The target is a GIY-YIG domain-containing protein from Luteococcus japonicus.

Target sequence: MLKDMIITPSLDPDTYGLADLADWSGWIPFLEGTTQAPRHPGVYLIRFSGTIRYVGMARERSGKGIWGRLSKYRSGKAATSGFGEHAMDLALADTEWLMDRIEHLAASGPERTTEWAKLAIDRLNPELSWAVASSGQAAKLLEQQTIARLRPDGLLLNR

Starting binder sequence: MSKKQKKIYEEFKKIFAELAAEALKEYKETGRSPEEVRERLKKLAEEFKPFIKSDDDDDDDDDDDDDKRLFLKMMARFVEFLEELEKKQ

Predicted complex (target, then binder):
């Protein structure tokens, strides 16, 4: 019953011209997706503001795969690299967000920067989609192909 | 980080919070940020840079270094914000 619904792939990856590259999962909210992500190597897509803004990949990671990489963002520990760094930079450039965080710090005392990192990602209301690859090397290739397909739009945070 | 290093880091955070709150209060009251407070925030950020290097590196846990680098980035961004306010005058 639900398995038959999975056979029909999400139309959202098709609207970005990616369906020929891999079998992409449907879009789900970021935090939800970080707990549901597969423990295999592969590529993940992050969408916010109506468009794909970041392409990431995970190798085998000792059997943790995509789930393992995304768990770093869920815990707030990846704010200095990848999507987490971009999310933090975007949040820090938002002067109202920055002022609100400073006022909170002044009222409540010191807090961990991992909380700021989680709030920076949450600020974007991002969504996840992913595709499993057969190996870390296949994941890297898929990542490169996906970035190449999307880069002409000029909207990716990826370099 | 050692227990002593954690106390020093918390003191940096406390000083930053106090200076930033002072700057924001003055801005809300007068439309300006005090030059003295901006210079103290800059000095705080400069004093914090050497602390990021793990002088007491008893383990290779990079999570503490990432946290300190993020804090420095946050301090630097706030100083930049205050400087842009003065340029708008």
């Amino acid at each position: 019953m639900l398995k038959d619904m999975i056979i029909t792939p999400s139309l959202d990856p098709d609207t970005y011209g990616l369906a020929d590259l891999a079998d992409w999962s449907g879009w789900i909210p970021f935090l939800e997706g970080t707990t549901q992500a597969p423990r295999h190597p592969g590529v993940y897509l992050i969408r916010f503001s109506g468009t794909i803004r970041y392409v990431g990949m995970a190798r085998e990671r000792s059997g943790k795969g995509i789930w393992g990489r995304l768990s770093k963002y869920r815990s707030g520990k990846a704010a200095t690299s990848g999507f987490g760094e971009h999310a933090m930079d975007l949040a820090l450039a938002d002067t109202e967000w920055l002022m609100d965080r400073i006022e909170h710090l002044a009222a409540s005392g010191p807090e961990r920067t991992t909380e700021w990192a989680k709030l920076a990602i949450d600020r974007l209301n991002p969504e996840l989609s992913w595709a499993v690859a057969s190996s870390g090397q296949a994941a890297k290739l898929l990542e490169q192909q996906t970035i190449a397909r999307l880069r002409p739009d000029g909207l990716l945070l990826n370099r | 980080m050692s227990k002593k290093q954690k106390k020093i880091y918390e003191e940096f955070k406390k000083i930053f919070a106090e200076l930033a709150a002072e700057a924001l209060k003055e801005y809300k009251e007068t439309g300006r940020s005090p030059e003295e407070v901006r210079e103290r925030l800059k000095k705080l950020a400069e004093e914090f840079k050497p602390f990021i290097k793990s002088d007491d590196d008893d383990d290779d846990d990079d999570d503490d270094d990432d946290d300190k680098r993020l804090f420095l980035k946050m301090m630097a961004r706030f100083v930049e914000f205050l400087e842009e306010l003065e340029k708008k005058q």

All structures and binding outcomes here are computed predictions, and none has been checked by experiment.

## Design 1: E29→A and D66→G

On a first look, E29→A with D66→G seems to leave predicted binding about the same. Binder position 29, in helix 1, has no lasting contact with the target in either form. In helix 3, D66 hydrogen-bonds to the target's loop residue T80, which glycine only grazes, so that bond appears dispensable. The starting binder remains the parent sequence, the best so far and the base for the next design.

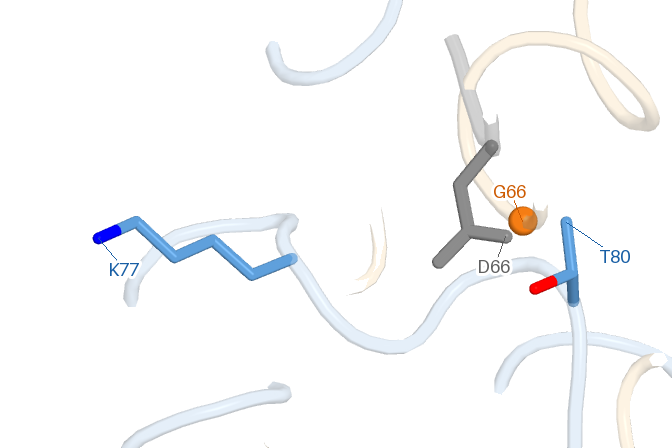
D66→G near target K77 and T80, with the old side chain in gray, the new one in orange and target residues in blue. The close-ups each come from a single predicted structure, whose polar contacts are dashed; only those that persist from model to model count as bonds in the text.

## Design 2: A21→E and L70→F

With A21→E and L70→F, predicted affinity goes down. Binder position 21 touches the target's A106 either way. In helix 3, F70 keeps the leucine's contacts with target M88 and T113 and also reaches W116, but binder K73 loses its contact with target L92, and binder M74 with T113. The ring may crowd its neighbors, although the new charge at 21 could also be responsible. Neither substitution is kept.

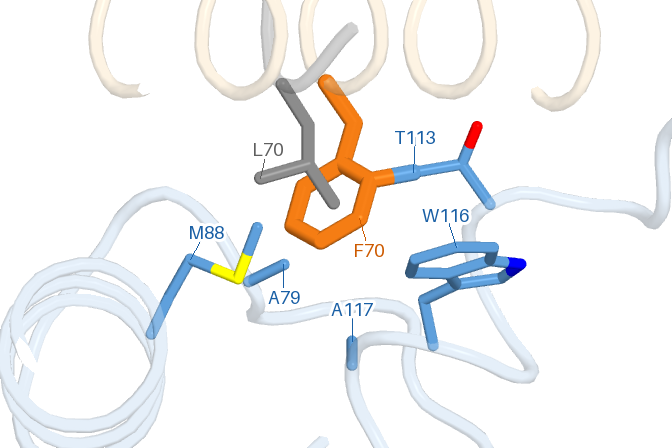
L70→F among target A79, M88, T113, W116 and A117.

## Design 3: A17→Q

A17→Q makes predicted binding much stronger. The alanine, in binder helix 1, touches only the target's L105. Glutamine keeps that contact, extends to P110, and hydrogen-bonds to both W116 and the backbone of E111. Its length and amide tip seem well suited to a site where a hydrophobic surface borders polar groups.

Nearby, binder K14 and E18 now meet target P110, and binder K13 hydrogen-bonds to target T113. These gains evidently outweigh some losses, including binder F16's contact with I102 and binder D67's bond to the T113 backbone. This design becomes the parent sequence.

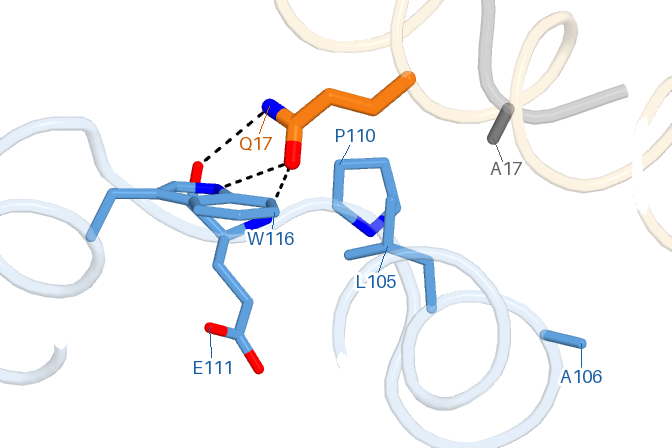
A17→Q with target L105, A106, P110, E111 and W116.

## Design 4: V79→E

The V79→E form of the binder is expected to grip the target about as tightly as the parent sequence. Position 79 is in helix 3, but neither valine nor glutamate engages the target there, which probably explains why so large a chemical change matters so little. It is not kept.

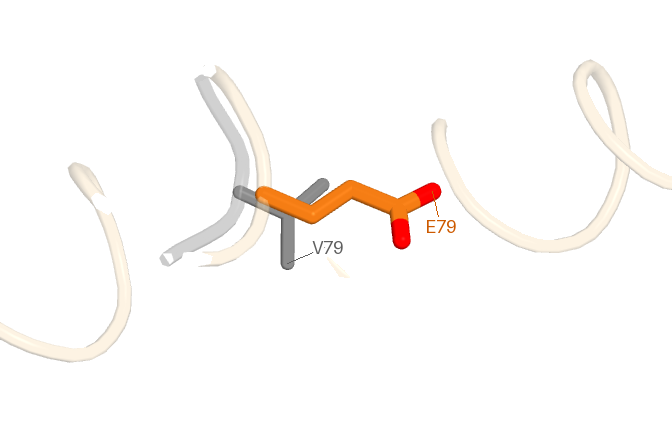
V79→E, with no target residue close enough to be drawn.

## Design 5: A20→L and K28→L

A20→L with K28→L looks neutral for predicted binding. In binder helix 1, L20 rests against the target's I102, which alanine scarcely reaches. L28, however, gives up the lysine's salt bridge to target E103 and its contact with M99. In helix 3, binder L85 gains M99, while binder R77 loses a hydrogen bond to target T95. Gains and losses may cancel, or each may be minor. The parent sequence stands.

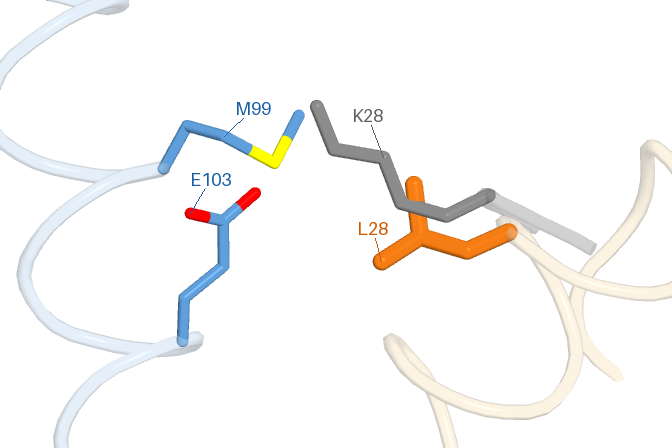
K28→L beside target M99 and E103.

## Design 6: D67→L and F81→L

Predicted affinity goes up with D67→L and F81→L, both in binder helix 3. D67 hydrogen-bonds to the target's T113, whereas leucine lies against both T113 and T114. Threonine has a methyl group as well as a hydroxyl, so a nonpolar partner can suit it, and may spare the cost of stripping water from a carboxylate.

L81 keeps target L98 and M99 but lets go of T95 and I102. Elsewhere, binder F71 gains T113 and binder L85 gains M99, while binder K28 loses M99. Neither substitution can take the credit alone, and both join Q17 in the new parent sequence.

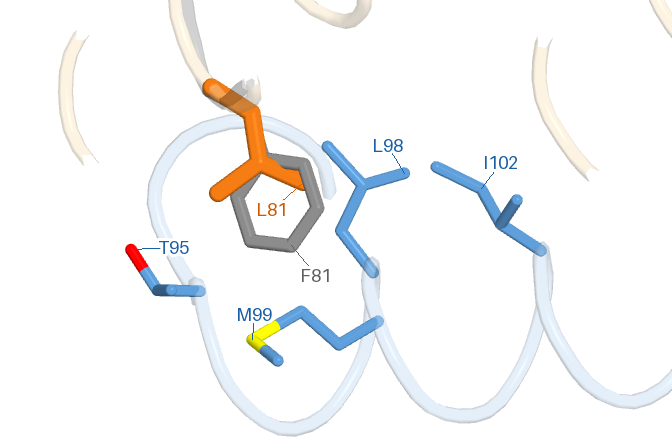
F81→L facing target T95, L98, M99 and I102.

## Design 7: R77→N

R77→N makes predicted binding far weaker. From binder helix 3, arginine lays its long chain against the target's L92 and L98 and hydrogen-bonds to T95 and the L92 backbone. Asparagine retains only the contact with L92, and binder L85 also loses target M99. Although polar, asparagine is probably too short to reach the same partners. R77 stays.

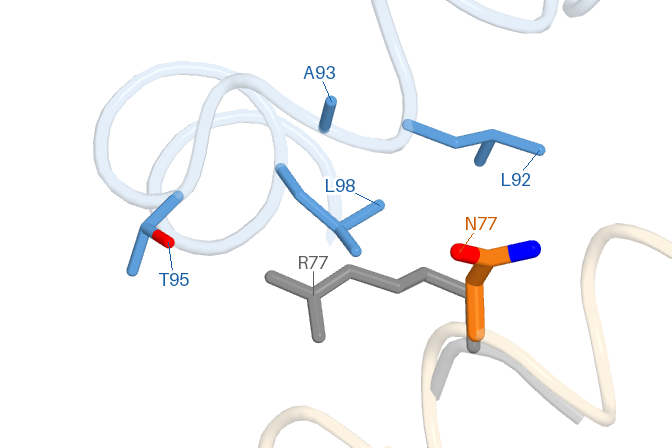
R77→N near target L92, A93, T95 and L98.

## Design 8: E18→V and D66→G

The binder carrying E18→V and D66→G is modelled to hold the target about as well as the parent sequence. In helix 1, valine touches the target's P110 as glutamate does, and G66 again gives up the hydrogen bond to target T80. Neither acidic side chain seems essential, and the pair is not carried forward.

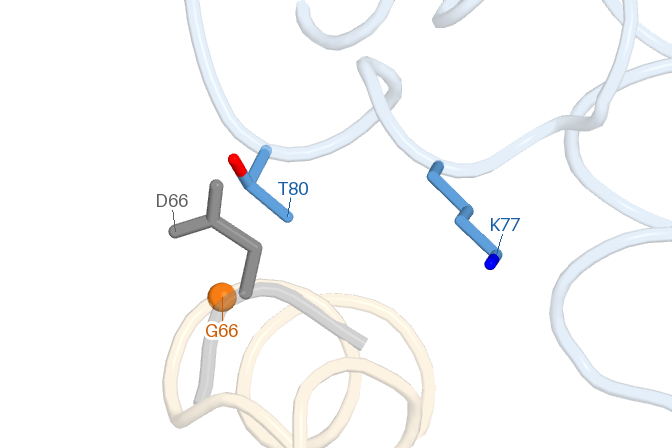
D66→G alongside target K77 and T80.

## Design 9: F78→Y

F78→Y seems to hurt predicted binding. The phenylalanine, in binder helix 3, nestles among the target's L98, I102 and W116, and tyrosine keeps only I102. Binder R77 also loses target L98, and binder L81 loses M99. The only chemical difference is a hydroxyl, which suggests that this hydrophobic site has little room for a polar addition. F78 is retained.

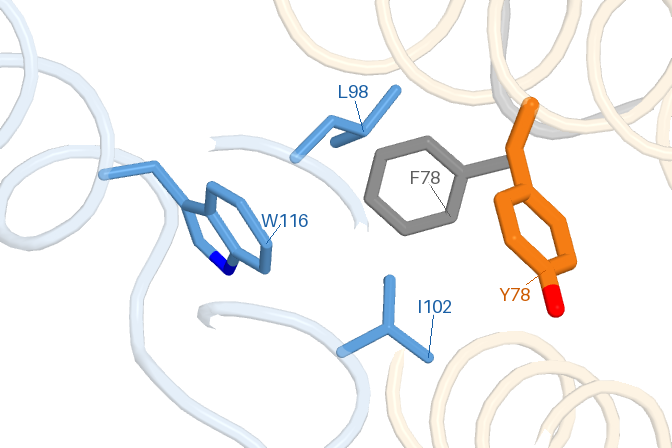
F78→Y among target L98, I102 and W116.

## Design 10: E18→V

With E18→V alone, predicted affinity is essentially flat. Both binder side chains touch the target's P110. Proline's ring offers a nonpolar surface that either valine or the carbon stem of glutamate can cover, so the charge probably contributes little. The parent sequence keeps E18.

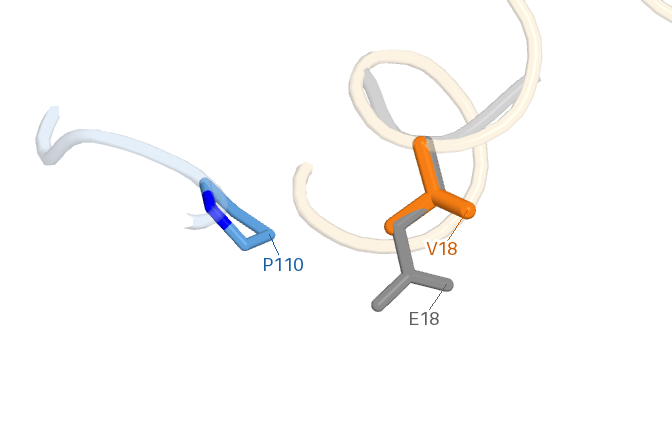
E18→V next to target P110.

## Design 11: L24→I and M74→V

Together, L24→I and M74→V make predicted binding much weaker. In binder helix 1, I24 meets the same target residues as leucine: M99, I102 and E103. In helix 3, the shorter V74 keeps target L92 and W116 but loses M88.

Helix 1 also changes its contacts. Binder Q17 loses its hydrogen bond to W116, K13 its bond to T113, and K14 its contact with P110. New contacts from binder Y9 to T113, and from binder F16 and A20 to I102, do not compensate. Valine may underfill the space methionine occupies, but both new residues are β-branched, a shape less comfortable in helices, and either could shift the fit. Both are dropped.

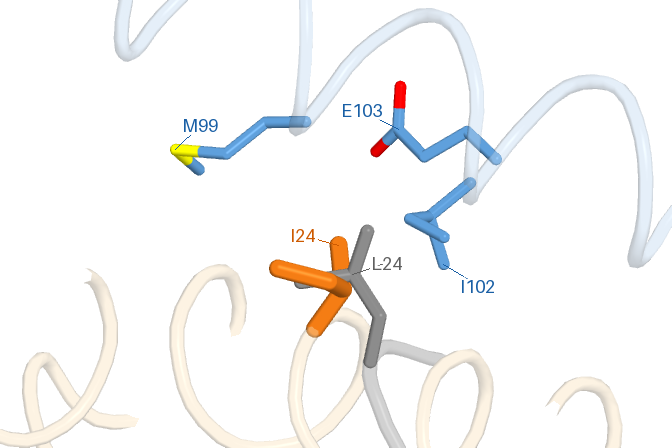
L24→I against target M99, I102 and E103.

## Design 12: K14→L and E26→K

The form with K14→L and E26→K is predicted to grip the target less tightly. Both positions are in binder helix 1. L14 touches the target's P110 as lysine does, and position 26 stays clear of the target in both forms. The contacts do not explain the decline, and the parent sequence is unchanged.

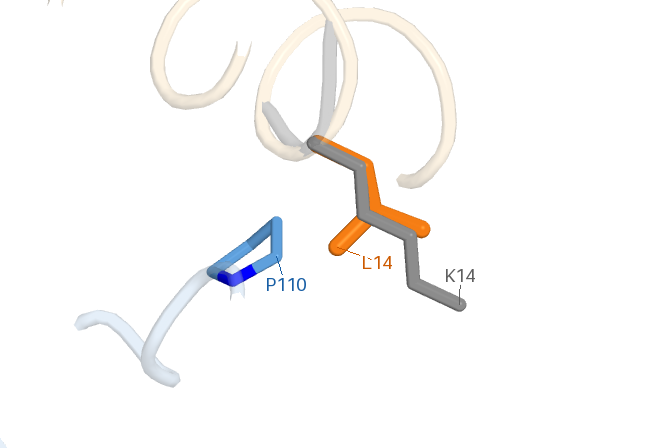
K14→L beside target P110.

## Design 13: F78→M and L81→H

F78→M with L81→H appears to hurt predicted binding badly. In the parent sequence, these helix 3 residues together cover the target's L98, M99, I102 and W116. The altered binder cannot be placed reliably on the target, so its contacts are unknown. Replacing a rigid ring with a flexible chain while putting polar histidine against a hydrophobic patch could plausibly undo the fit, but the two effects cannot be separated. Neither substitution is kept.

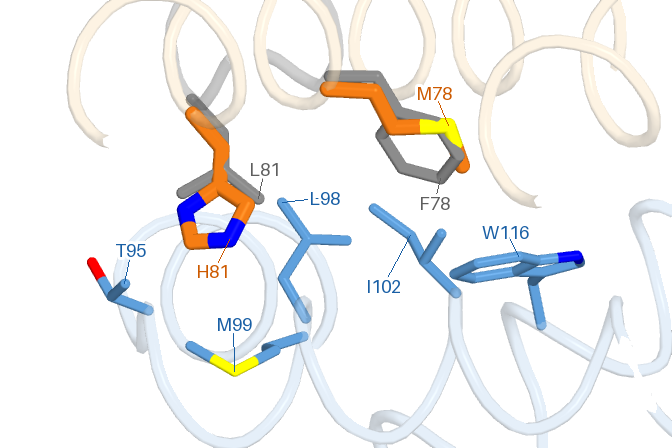
F78→M and L81→H with target T95, L98, M99, I102 and W116.

## Design 14: D66→G

For D66→G alone, predicted affinity stays about level. The binder again loses its hydrogen bond and most of its contact with the target's T80, this time with no second substitution to mask a cost. Water may replace that bond easily at this loop. The parent sequence keeps D66.

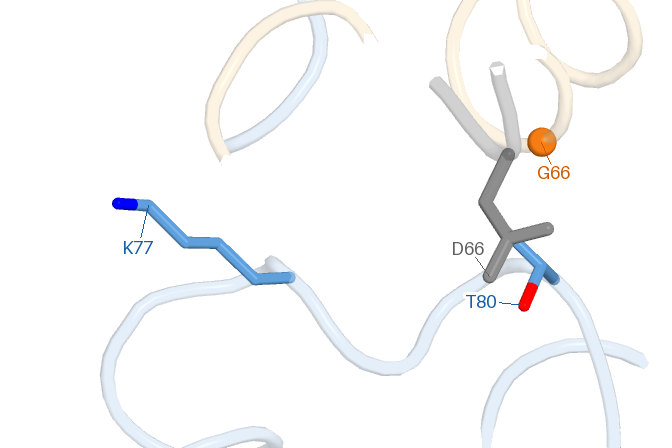
D66→G close to target K77 and T80.

## Design 15: Q17→F and K73→R

Q17→F with K73→R makes predicted binding far weaker. Binder F17 touches the target's I102, L105 and W116 but cannot form glutamine's hydrogen bonds to E111 and W116. Binder positions 14, 17 and 18 all lose P110, and binder K13 loses its bond to T113.

In helix 3, R73 preserves the salt bridge to target D89, trades L92 for M88 and hydrogen-bonds to the A79 backbone, while binder L81 gains target T95. Losing Q17 is the likelier cause, given design 3, although R73 is not tested separately. Neither is carried forward.

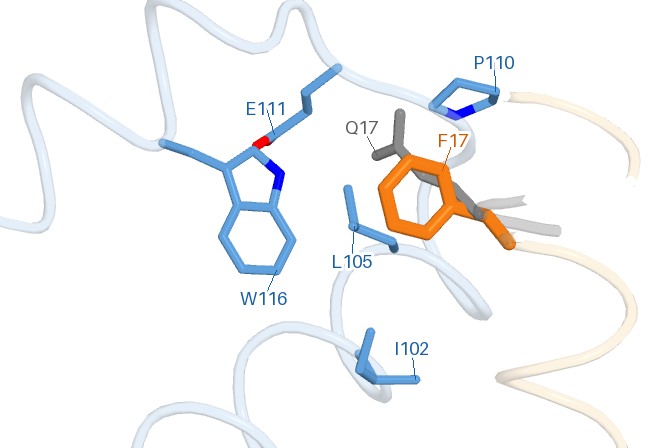
Q17→F with target I102, L105, P110, E111 and W116.

## The best design and what the target favors

The best binder is design 6, which carries A17→Q, D67→L and F81→L. It has a confidently modelled interface and is predicted to bind far better than the starting binder.

Final binder sequence: MSKKQKKIYEEFKKIFQELAAEALKEYKETGRSPEEVRERLKKLAEEFKPFIKSDDDDDDDDDDDDLKRLFLKMMARFVELLEELEKKQ

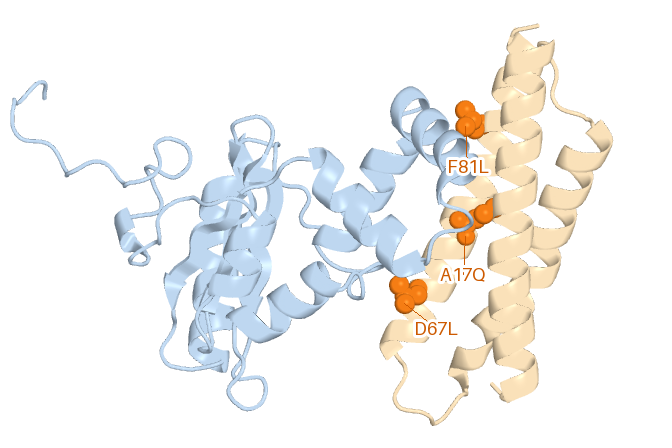
The final complex, with the target in pale blue, the binder in pale orange and the side chains that differ from the start as orange spheres.

The predictions favor nonpolar side chains over the target's M88, L92, L98, M99, I102 and W116. Binder F78 has the clearest support, with L24, L70, M74 and L81 completing the cover. Leucine at binder position 67, against target T113 and T114, is favored in combination with L81.

Beside this patch, the predictions favor long side chains with polar tips: binder Q17 reaching the target's W116 and E111 backbone, and binder R77 reaching T95 and the L92 backbone. Binder K73 and K28 form salt bridges with target D89 and E103, though neither bridge is shown to be necessary. Binder positions 18, 29, 66 and 79 tolerate the substitutions tried without a predicted gain.

The predictions argue against shortening R77 or adding a hydroxyl to F78. More tentatively, because these substitutions come in pairs, they also disfavor an aromatic ring at 17 or 70, valine at 74 and histidine at 81.